The target was linear gramicidin dehydrogenase LgrE, from Pseudomonadota.

Target sequence: MSDARARQRAADTARWCLIPRPVPKPRLRLICFAYAGGSADLFRDWVDLLDPDVELVAVRLPGRGMRLRDPLYDAWPALVEDCAFALAPYLAEPHALFGHSFGGRLAYEIAQQVRPAIEPGTCRRLFIGGCRSPDHPQARPYLHDLPEPAYRVAVRAMGGTPAEVFDDERLMTLVLPTLRADMRLAELWGNWHATPLEVPLHIYYGHADPTDGAASVAGWRGFTTSRCELVGIDGAHFFLDSHREPLLEHMVARMRSQSDETASLR

Starting nanobody: EVQLVESGGGLVQPGGSLTLSCAASGFDDEIDFMAWYRQAPGKKRELVAGVLDEEYISYMDSVKGRFTISRDNAKNSVYLQMNSLRAEDTAVYYCAALNLFGSTADYWGQGTLVTVSS

Here is the predicted structure of the unmutated complex.
Amino acid sequence: MSDARARQRAADTARWCLIPRPVPKPRLRLICFAYAGGSADLFRDWVDLLDPDVELVAVRLPGRGMRLRDPLYDAWPALVEDCAFALAPYLAEPHALFGHSFGGRLAYEIAQQVRPAIEPGTCRRLFIGGCRSPDHPQARPYLHDLPEPAYRVAVRAMGGTPAEVFDDERLMTLVLPTLRADMRLAELWGNWHATPLEVPLHIYYGHADPTDGAASVAGWRGFTTSRCELVGIDGAHFFLDSHREPLLEHMVARMRSQSDETASLR
Amino acid sequence: EVQLVESGGGLVQPGGSLTLSCAASGFDDEIDFMAWYRQAPGKKRELVAGVLDEEYISYMDSVKGRFTISRDNAKNSVYLQMNSLRAEDTAVYYCAALNLFGSTADYWGQGTLVTVSS
Repeated sequence: MSDARARQRAADTARWCLIPRPVPKPRLRLICFAYAGGSADLFRDWVDLLDPDVELVAVRLPGRGMRLRDPLYDAWPALVEDCAFALAPYLAEPHALFGHSFGGRLAYEIAQQVRPAIEPGTCRRLFIGGCRSPDHPQARPYLHDLPEPAYRVAVRAMGGTPAEVFDDERLMTLVLPTLRADMRLAELWGNWHATPLEVPLHIYYGHADPTDGAASVAGWRGFTTSRCELVGIDGAHFFLDSHREPLLEHMVARMRSQSDETASLR
Repeated sequence: EVQLVESGGGLVQPGGSLTLSCAASGFDDEIDFMAWYRQAPGKKRELVAGVLDEEYISYMDSVKGRFTISRDNAKNSVYLQMNSLRAEDTAVYYCAALNLFGSTADYWGQGTLVTVSS
């Protein structure tokens, strides 16, 4: 790799990654991807619930935070390639991936992209919340196609946008392009990989989630040759916020375990 | 812990000027938007001025040309220069640091009172 390519990756890594609590020699990195319209900052408080030797790496997507002015993605191949390039130093070391909804799709796509290039077992597990399996049909009509007045109604109904933002027309005009771009990617996500993953999958769903509940996640079993665990959380779609403690308690227990198969002896 | 501390409020005559300052501590560069809100008695809190960077600065219509917001990222500070003050500008002014995306907590100062009275 040329010196120019290495400098570009280091700059990209710094721009794509928020590390709220650096750990000098982590046992494990947890790499986290937010839902559509979310930011890396939403994971900041997760460090209070993680073990001290686990380093959280929250992924910064364009169109928000310090990347507000960065060009938005309109296609999955470009997004996954750029993201995997920036994350390469972390993906080459022991890690787990977490993603919620849109972020779950991105976490899965990153795992598939890097699988042939990293040592088996380097990715220890994949945690996915509130995200249909790749083979489950995407709901229609697409929300990202709605005219702006109807799209604003849909965004309000989903509940992910802060009240101060939603109630101010100037702020809504600022954030809507990013929300629509994220939703477009999420809704156009397809079942593109023939080869299943070889890592444990831990799939979380909200019992009260009207969109991505138990039926929509059941197919995840077919996307790994390893263990696949489906876990219901008492909450709606955004249970990663409303039920953060029970979610992280389960995740932390799994990140401490060396073998999930031995835990099934009962 | 995140703190926002406002200063610079006070009593001023119509047509006068004040500079509000907000010092922020305990957070990094992930905060998208720093802003001044105000709340007059019996009214809803309203966005007066906000700043992301040099290319995005927003003002409510009634203060355009009279107020100037600025941000010093090196000091994590935001300022509101208020000129040509009017009685209707009387309010408690709050500094806010908002994450525009997602459900993370917003940060608010305690407020500083501006009274415009002859």

All structures and shifts in binding described here were computed, not measured.

The first mutant, p.Gly102Phe, replaced a CDR3 glycine whose backbone hydrogen-bonded to that of target Gly37. It was predicted to destabilize the complex relative to the starting design. No reliable binding mode emerged; perhaps the loop, in this setting, could not both house a ring and keep its backbone contact.

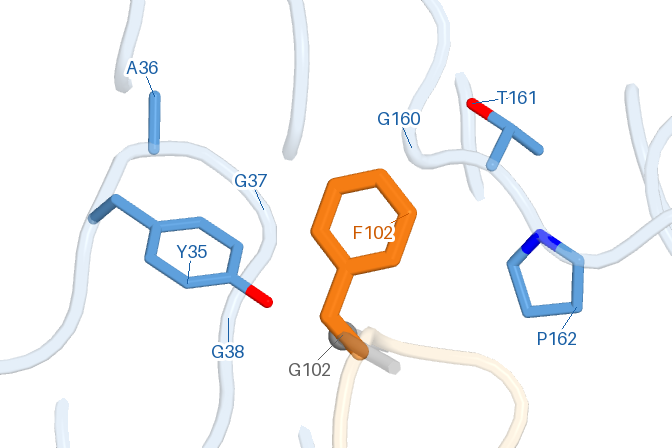
The p.Gly102Phe change near target Gly37 and Gly38, with the old residue gray, the new one orange and the target's residues blue. In every panel, a dashed line is a polar contact in that particular model; a bond that most other predictions lack is treated as absent in the text.

In p.Glu30Arg/p.Asp32Ser/p.Leu100Trp, CDR1 gave up Glu30, which formed a salt bridge with target Arg60, and Asp32, which grazed target Gly65. CDR3 gave up Leu100, which lay against target Val165, Leu171, Leu174 and Val175. Binding was predicted to weaken greatly. The model was uncertain, so charge repulsion and crowding by tryptophan remained possibilities that could not be separated.

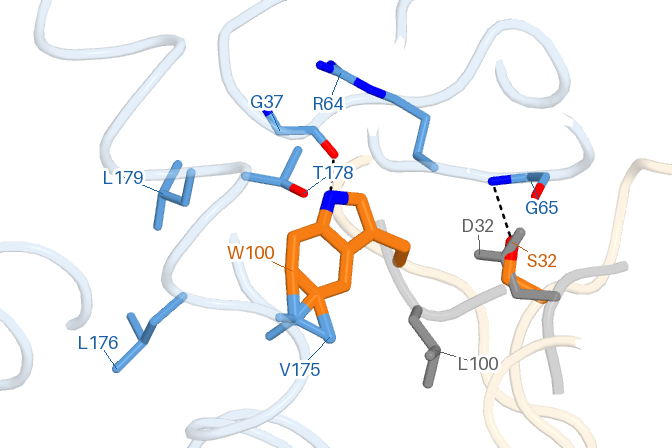
The p.Leu100Trp and p.Asp32Ser changes, with target Arg64, Gly65 and Val175.

Next, p.Glu55Arg reversed a CDR2 charge that had paired with target Arg69. This was predicted to destabilize the complex severely. The nanobody could not be placed with confidence, but exchanging a salt bridge for two neighboring positive charges was a likely cause.

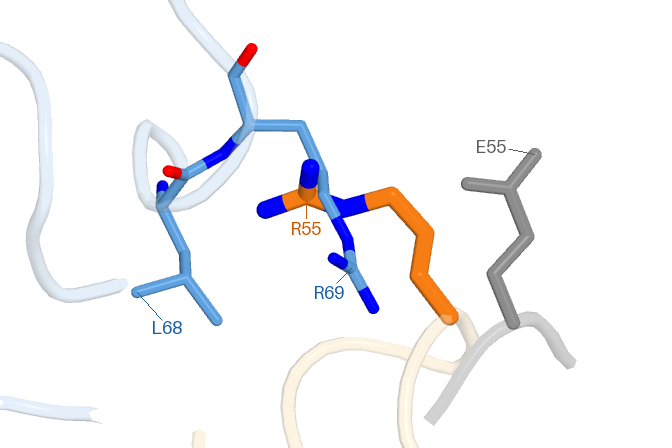
The p.Glu55Arg mutant laid onto the starting design's pose, beside target Leu68 and Arg69.

Ser58 of CDR2, which only brushed target Arg170, was enlarged in p.Ser58Phe. The change was predicted to weaken binding. There was no dependable structure, and so light an original contact did not explain the loss.

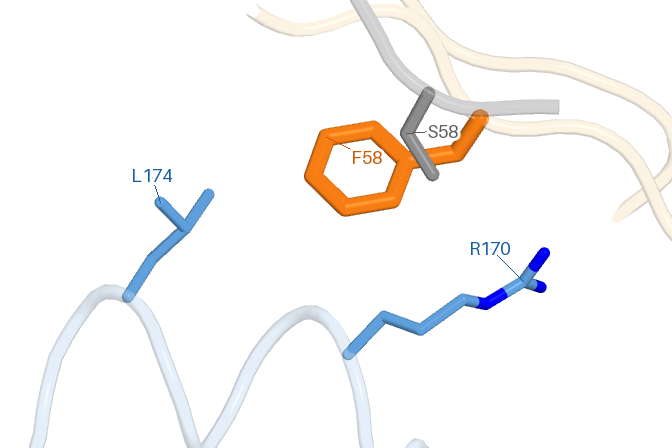
The p.Ser58Phe change near target Arg170 and Leu174.

The mutant p.Thr104Met altered a CDR3 threonine resting against target Asp41 and Leu42. A less stable complex was predicted. Its geometry was unresolved, though a long, uncharged side chain may have had little to offer this acidic helix.

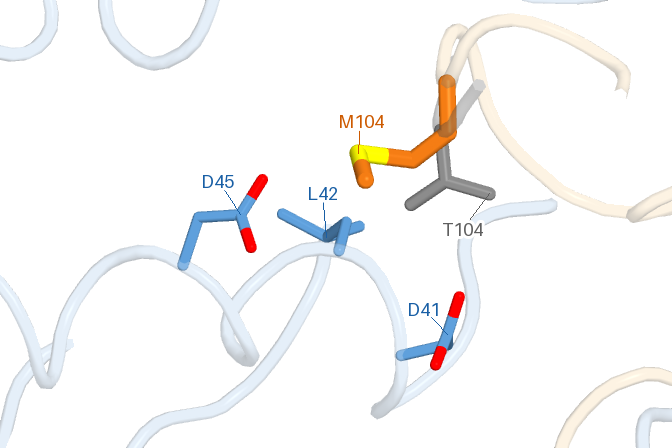
The p.Thr104Met change beside target Asp41, Leu42 and Asp45.

With p.Tyr56Phe, a CDR2 ring that leaned on target Leu174 shed its hydroxyl. This was predicted to strengthen binding, and the mutant became the running best. Phe56 kept the leucine contact, while binder Ser58 gained a hydrogen bond to target Arg170. A less polar ring probably suited the hydrophobic surface better.

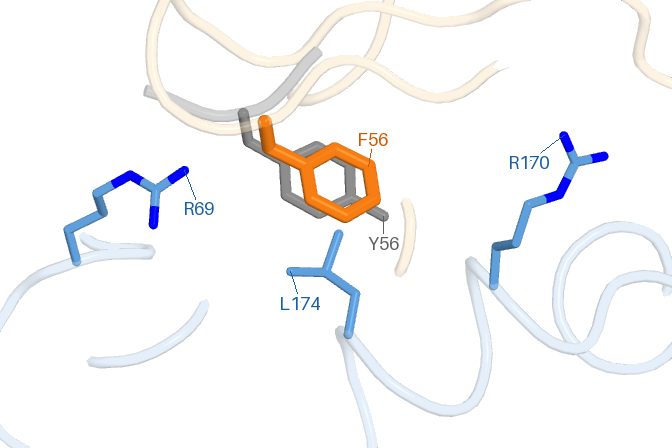
The p.Tyr56Phe change among target Arg69, Arg170 and Leu174.

On this new background, p.Gly102Phe replaced a glycine that now made backbone hydrogen bonds to target Gly37 and Ser39. It was predicted to weaken binding sharply. No trustworthy pose was found. Glycine permits unusually close backbone approaches, which this arrangement of the loop may have needed.

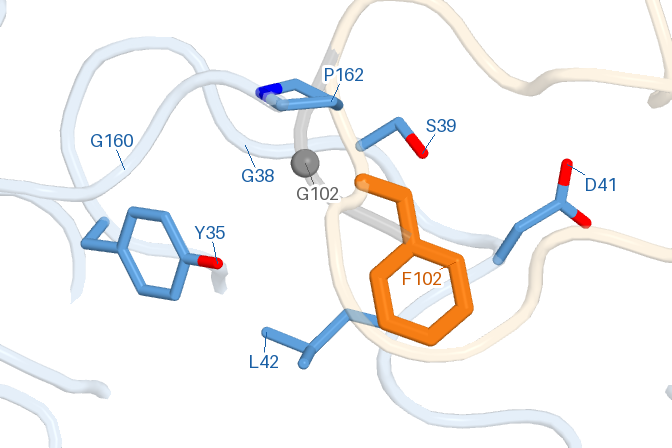
The p.Gly102Phe change with target Ser39, Asp41 and Leu42.

The mutant p.Glu30Val/p.Asp32Leu/p.Phe101Asn exchanged two CDR1 acids, one paired with target Arg60 and the other hydrogen-bonded to the backbone of target Gly65. It also replaced a CDR3 ring nestled among target residues including Arg64, Leu68, Val175 and Leu179. The complex was predicted to be much less stable. Loss of the ring's packing was a plausible cause, but with three changes and no reliable model, blame could not be assigned.

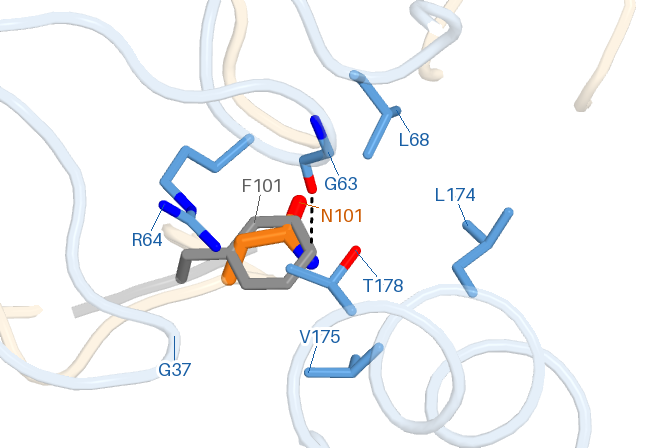
The p.Phe101Asn change amid target Arg64, Leu68 and Val175.

Then came p.Glu30Ser/p.Gly102Phe/p.Asp106Thr. In the binder, Glu30 had bridged to target Arg60, Gly102 had bonded to target Gly37 and Ser39, and Asp106 of CDR3 had sat near the like-charged target Glu164. Together the changes were predicted to stabilize the complex, and all three were carried forward.

Ser30 touched target Asp41, Phe102 lay against target Leu42, and Thr106 hydrogen-bonded to target Glu164. Binder Asp29 took over from its neighbor Asp28 in a salt bridge with target Arg44, while binder Ser58 lost its hydrogen bond. Relief of charge repulsion may have helped, though no mutant isolated it. Since Phe102 alone had twice been unfavorable, its effect apparently depended on the accompanying changes.

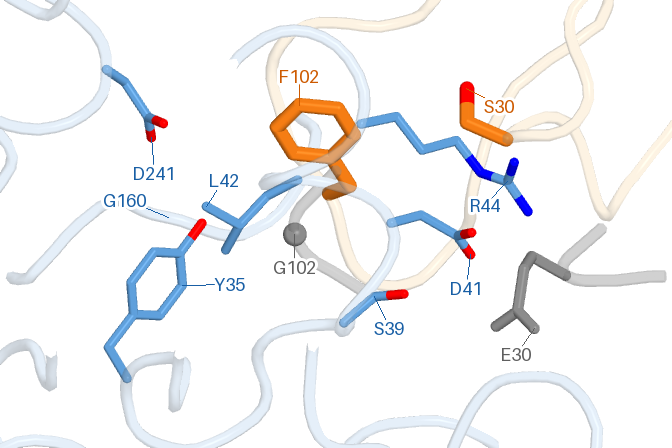
The p.Gly102Phe and p.Glu30Ser changes, with target Asp41, Leu42 and Arg44.

In p.Ser103Ala, the hydroxyl was removed from a CDR3 serine lying against target Gly160 and Thr161. Predicted binding weakened. Alanine retained only the Gly160 contact, suggesting that serine fitted this target loop better, even though CDR2 regained some contacts elsewhere.

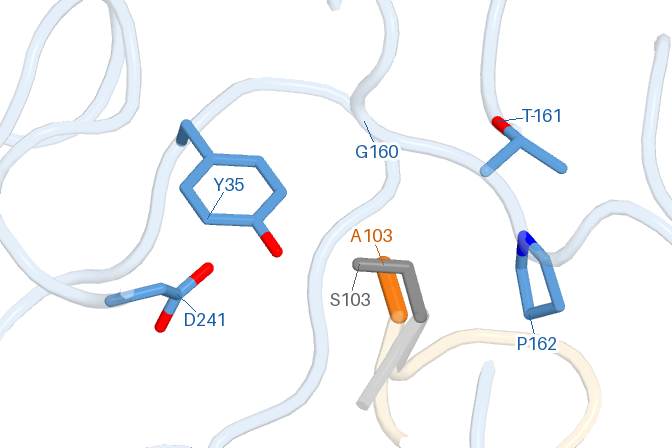
The p.Ser103Ala change beside target Gly160 and Thr161.

The reversal p.Glu55Arg was then made in the running best, where the glutamate still paired with target Arg69. It was predicted to destabilize the complex. Arg55 stayed against that arginine, placing like charges together, which supported an electrostatic explanation.

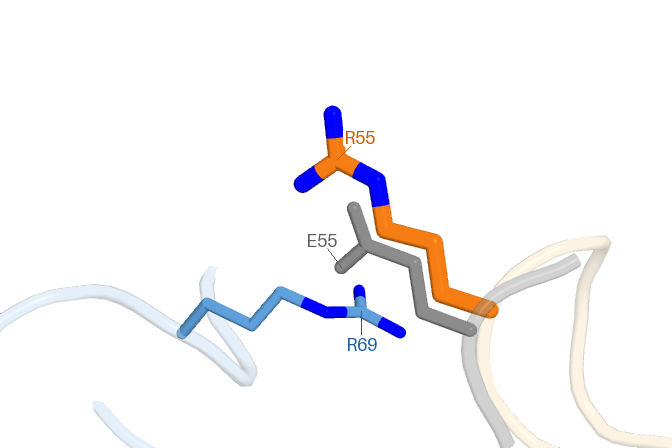
The p.Glu55Arg change facing target Arg69.

The reversion p.Phe56Tyr restored the hydroxyl to a ring that now touched target Leu171 and Leu174. Weaker binding was predicted. Tyrosine reached only Leu174, consistent with this patch preferring a wholly nonpolar ring.

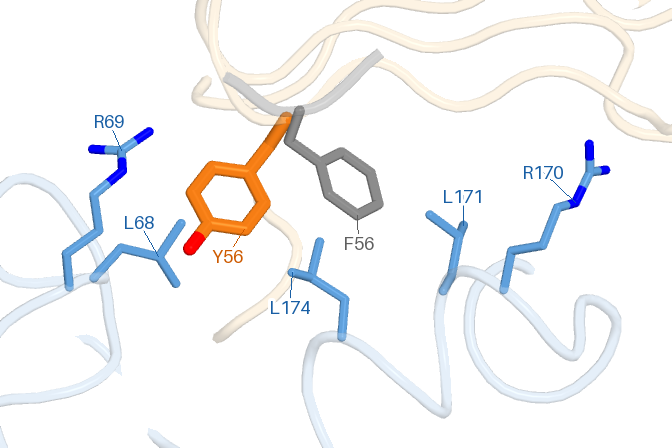
The p.Phe56Tyr change near target Leu171 and Leu174.

All three CDRs were altered in p.Phe33Leu/p.Glu55Gly/p.Ser103Pro. Phe33 had contacted target Leu171, Glu55 target Arg69, and Ser103 target Gly160 and Thr161. The combination was predicted to destabilize the complex markedly. Its structure was uncertain; reduced packing, a missing salt bridge and a stiffer loop could each have contributed.

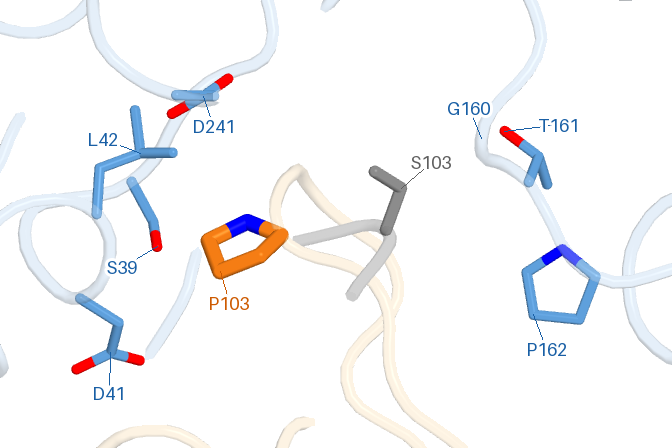
The p.Ser103Pro change of the triple mutant, with target Gly160, Thr161 and Pro162.

Taken alone, p.Ser103Pro replaced the same serine beside target Gly160 and Thr161. It was predicted to weaken binding, though less than the triple mutant. Proline kept only the Gly160 contact, and binder Asp29 lost its salt bridge to target Arg44. As with alanine, the missing hydroxyl may have mattered, and proline also lacks a backbone hydrogen-bond donor.

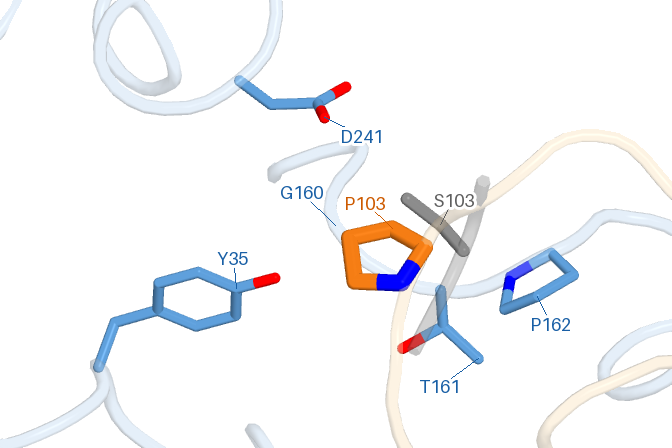
The lone p.Ser103Pro change near target Gly160, Thr161 and Asp241.

The mutant p.Phe101Ser removed the CDR3 ring held among target Arg64, Leu68 and Val175. A large loss of stability was predicted. Serine hydrogen-bonded to target Ser39, but the nanobody shifted and its CDR1 and CDR2 contacts were rearranged. The ring probably served as an anchor that a small polar group could not replace.

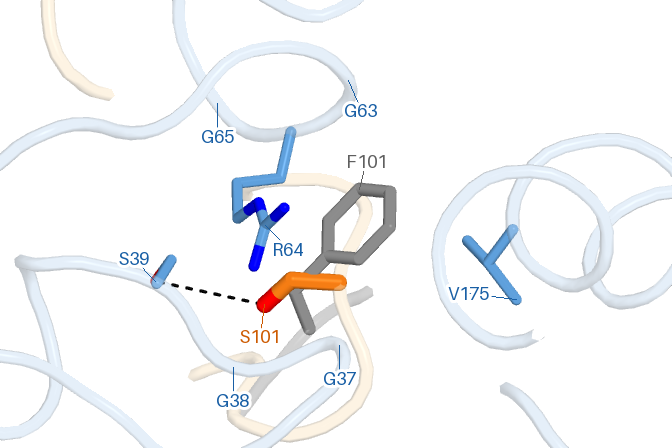
The p.Phe101Ser change with target Ser39, Arg64 and Val175.

Next door, p.Leu100Phe enlarged a leucine that touched target Leu171. This was predicted to weaken binding substantially. Yet the ring reached target Val165, Leu171, Leu174 and Val175, while binder Glu55 lost its packing against target Arg69. These contacts did not readily explain so large a loss, though the extra bulk may have strained the fit.

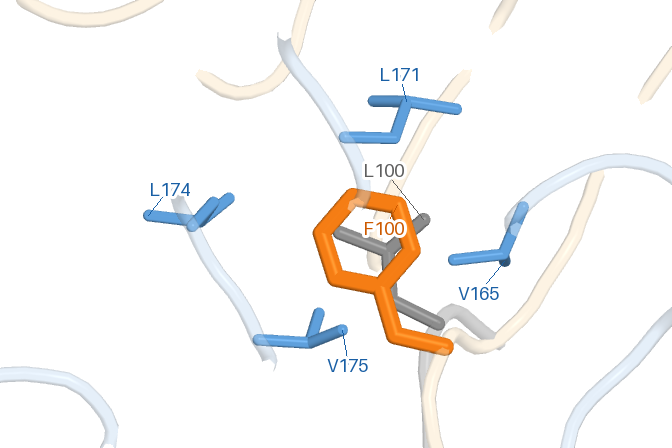
The p.Leu100Phe change among target Val165, Leu171, Leu174 and Val175.

In p.Thr104Arg, a CDR3 threonine that by now had no lasting contact with the target became arginine. The change was predicted to stabilize the complex greatly and was kept. Arg104 formed a salt bridge with target Asp45, and binder Ser103 gained a backbone hydrogen bond to target Gly160. Methionine had offered length without benefit on the starting background, so the positive charge was probably what mattered.

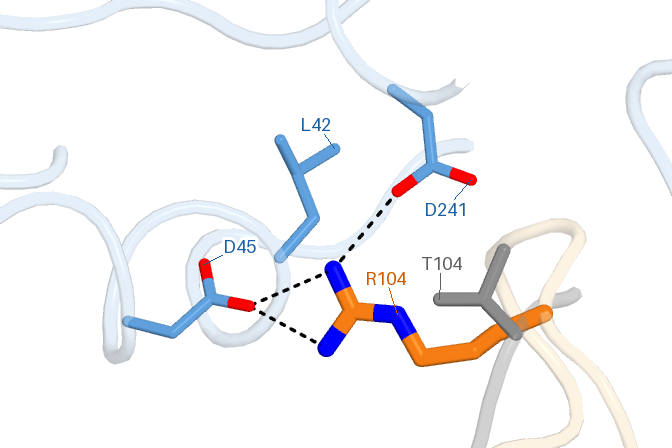
The p.Thr104Arg change with target Leu42, Asp45 and Asp241.

The best design overall carried p.Glu30Ser/p.Tyr56Phe/p.Gly102Phe/p.Thr104Arg/p.Asp106Thr. Its interface was modelled with confidence, and it was predicted to bind far more strongly than the starting nanobody.

Final sequence: EVQLVESGGGLVQPGGSLTLSCAASGFDDSIDFMAWYRQAPGKKRELVAGVLDEEFISYMDSVKGRFTISRDNAKNSVYLQMNSLRAEDTAVYYCAALNLFFSRATYWGQGTLVTVSS

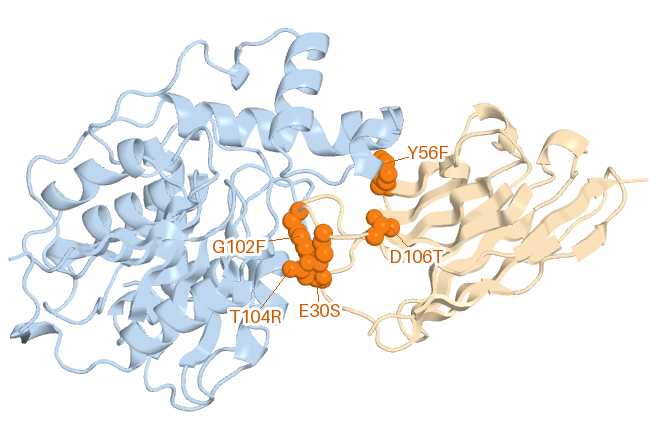
The whole final complex, with the target pale blue, the binder pale orange and side chains that differ from the start as orange spheres.

Against this target, the predictions favored a hydrophobic center flanked by complementary charges. At the center were an aromatic anchor at binder position 101, against target Arg64, Leu68 and Val175, a leucine at 100 against target Leu171, and a nonpolar ring at 56 against target Leu171 and Leu174. Binder Phe33 and Leu47 also covered Leu171, although neither was tested alone. Around them, the models preferred an acid at 55 for target Arg69, arginine at 104 for target Asp45, and serine at 103 beside target Gly160. Binder Ser30, Phe102 and Thr106, the last a neutral partner for target Glu164, were supported only as a set.

The predictions argued against a positive charge at binder position 55, a bulky ring at 58 or 100, a small polar residue at 101, alanine or proline at 103, methionine at 104, and phenylalanine at 102 introduced on its own.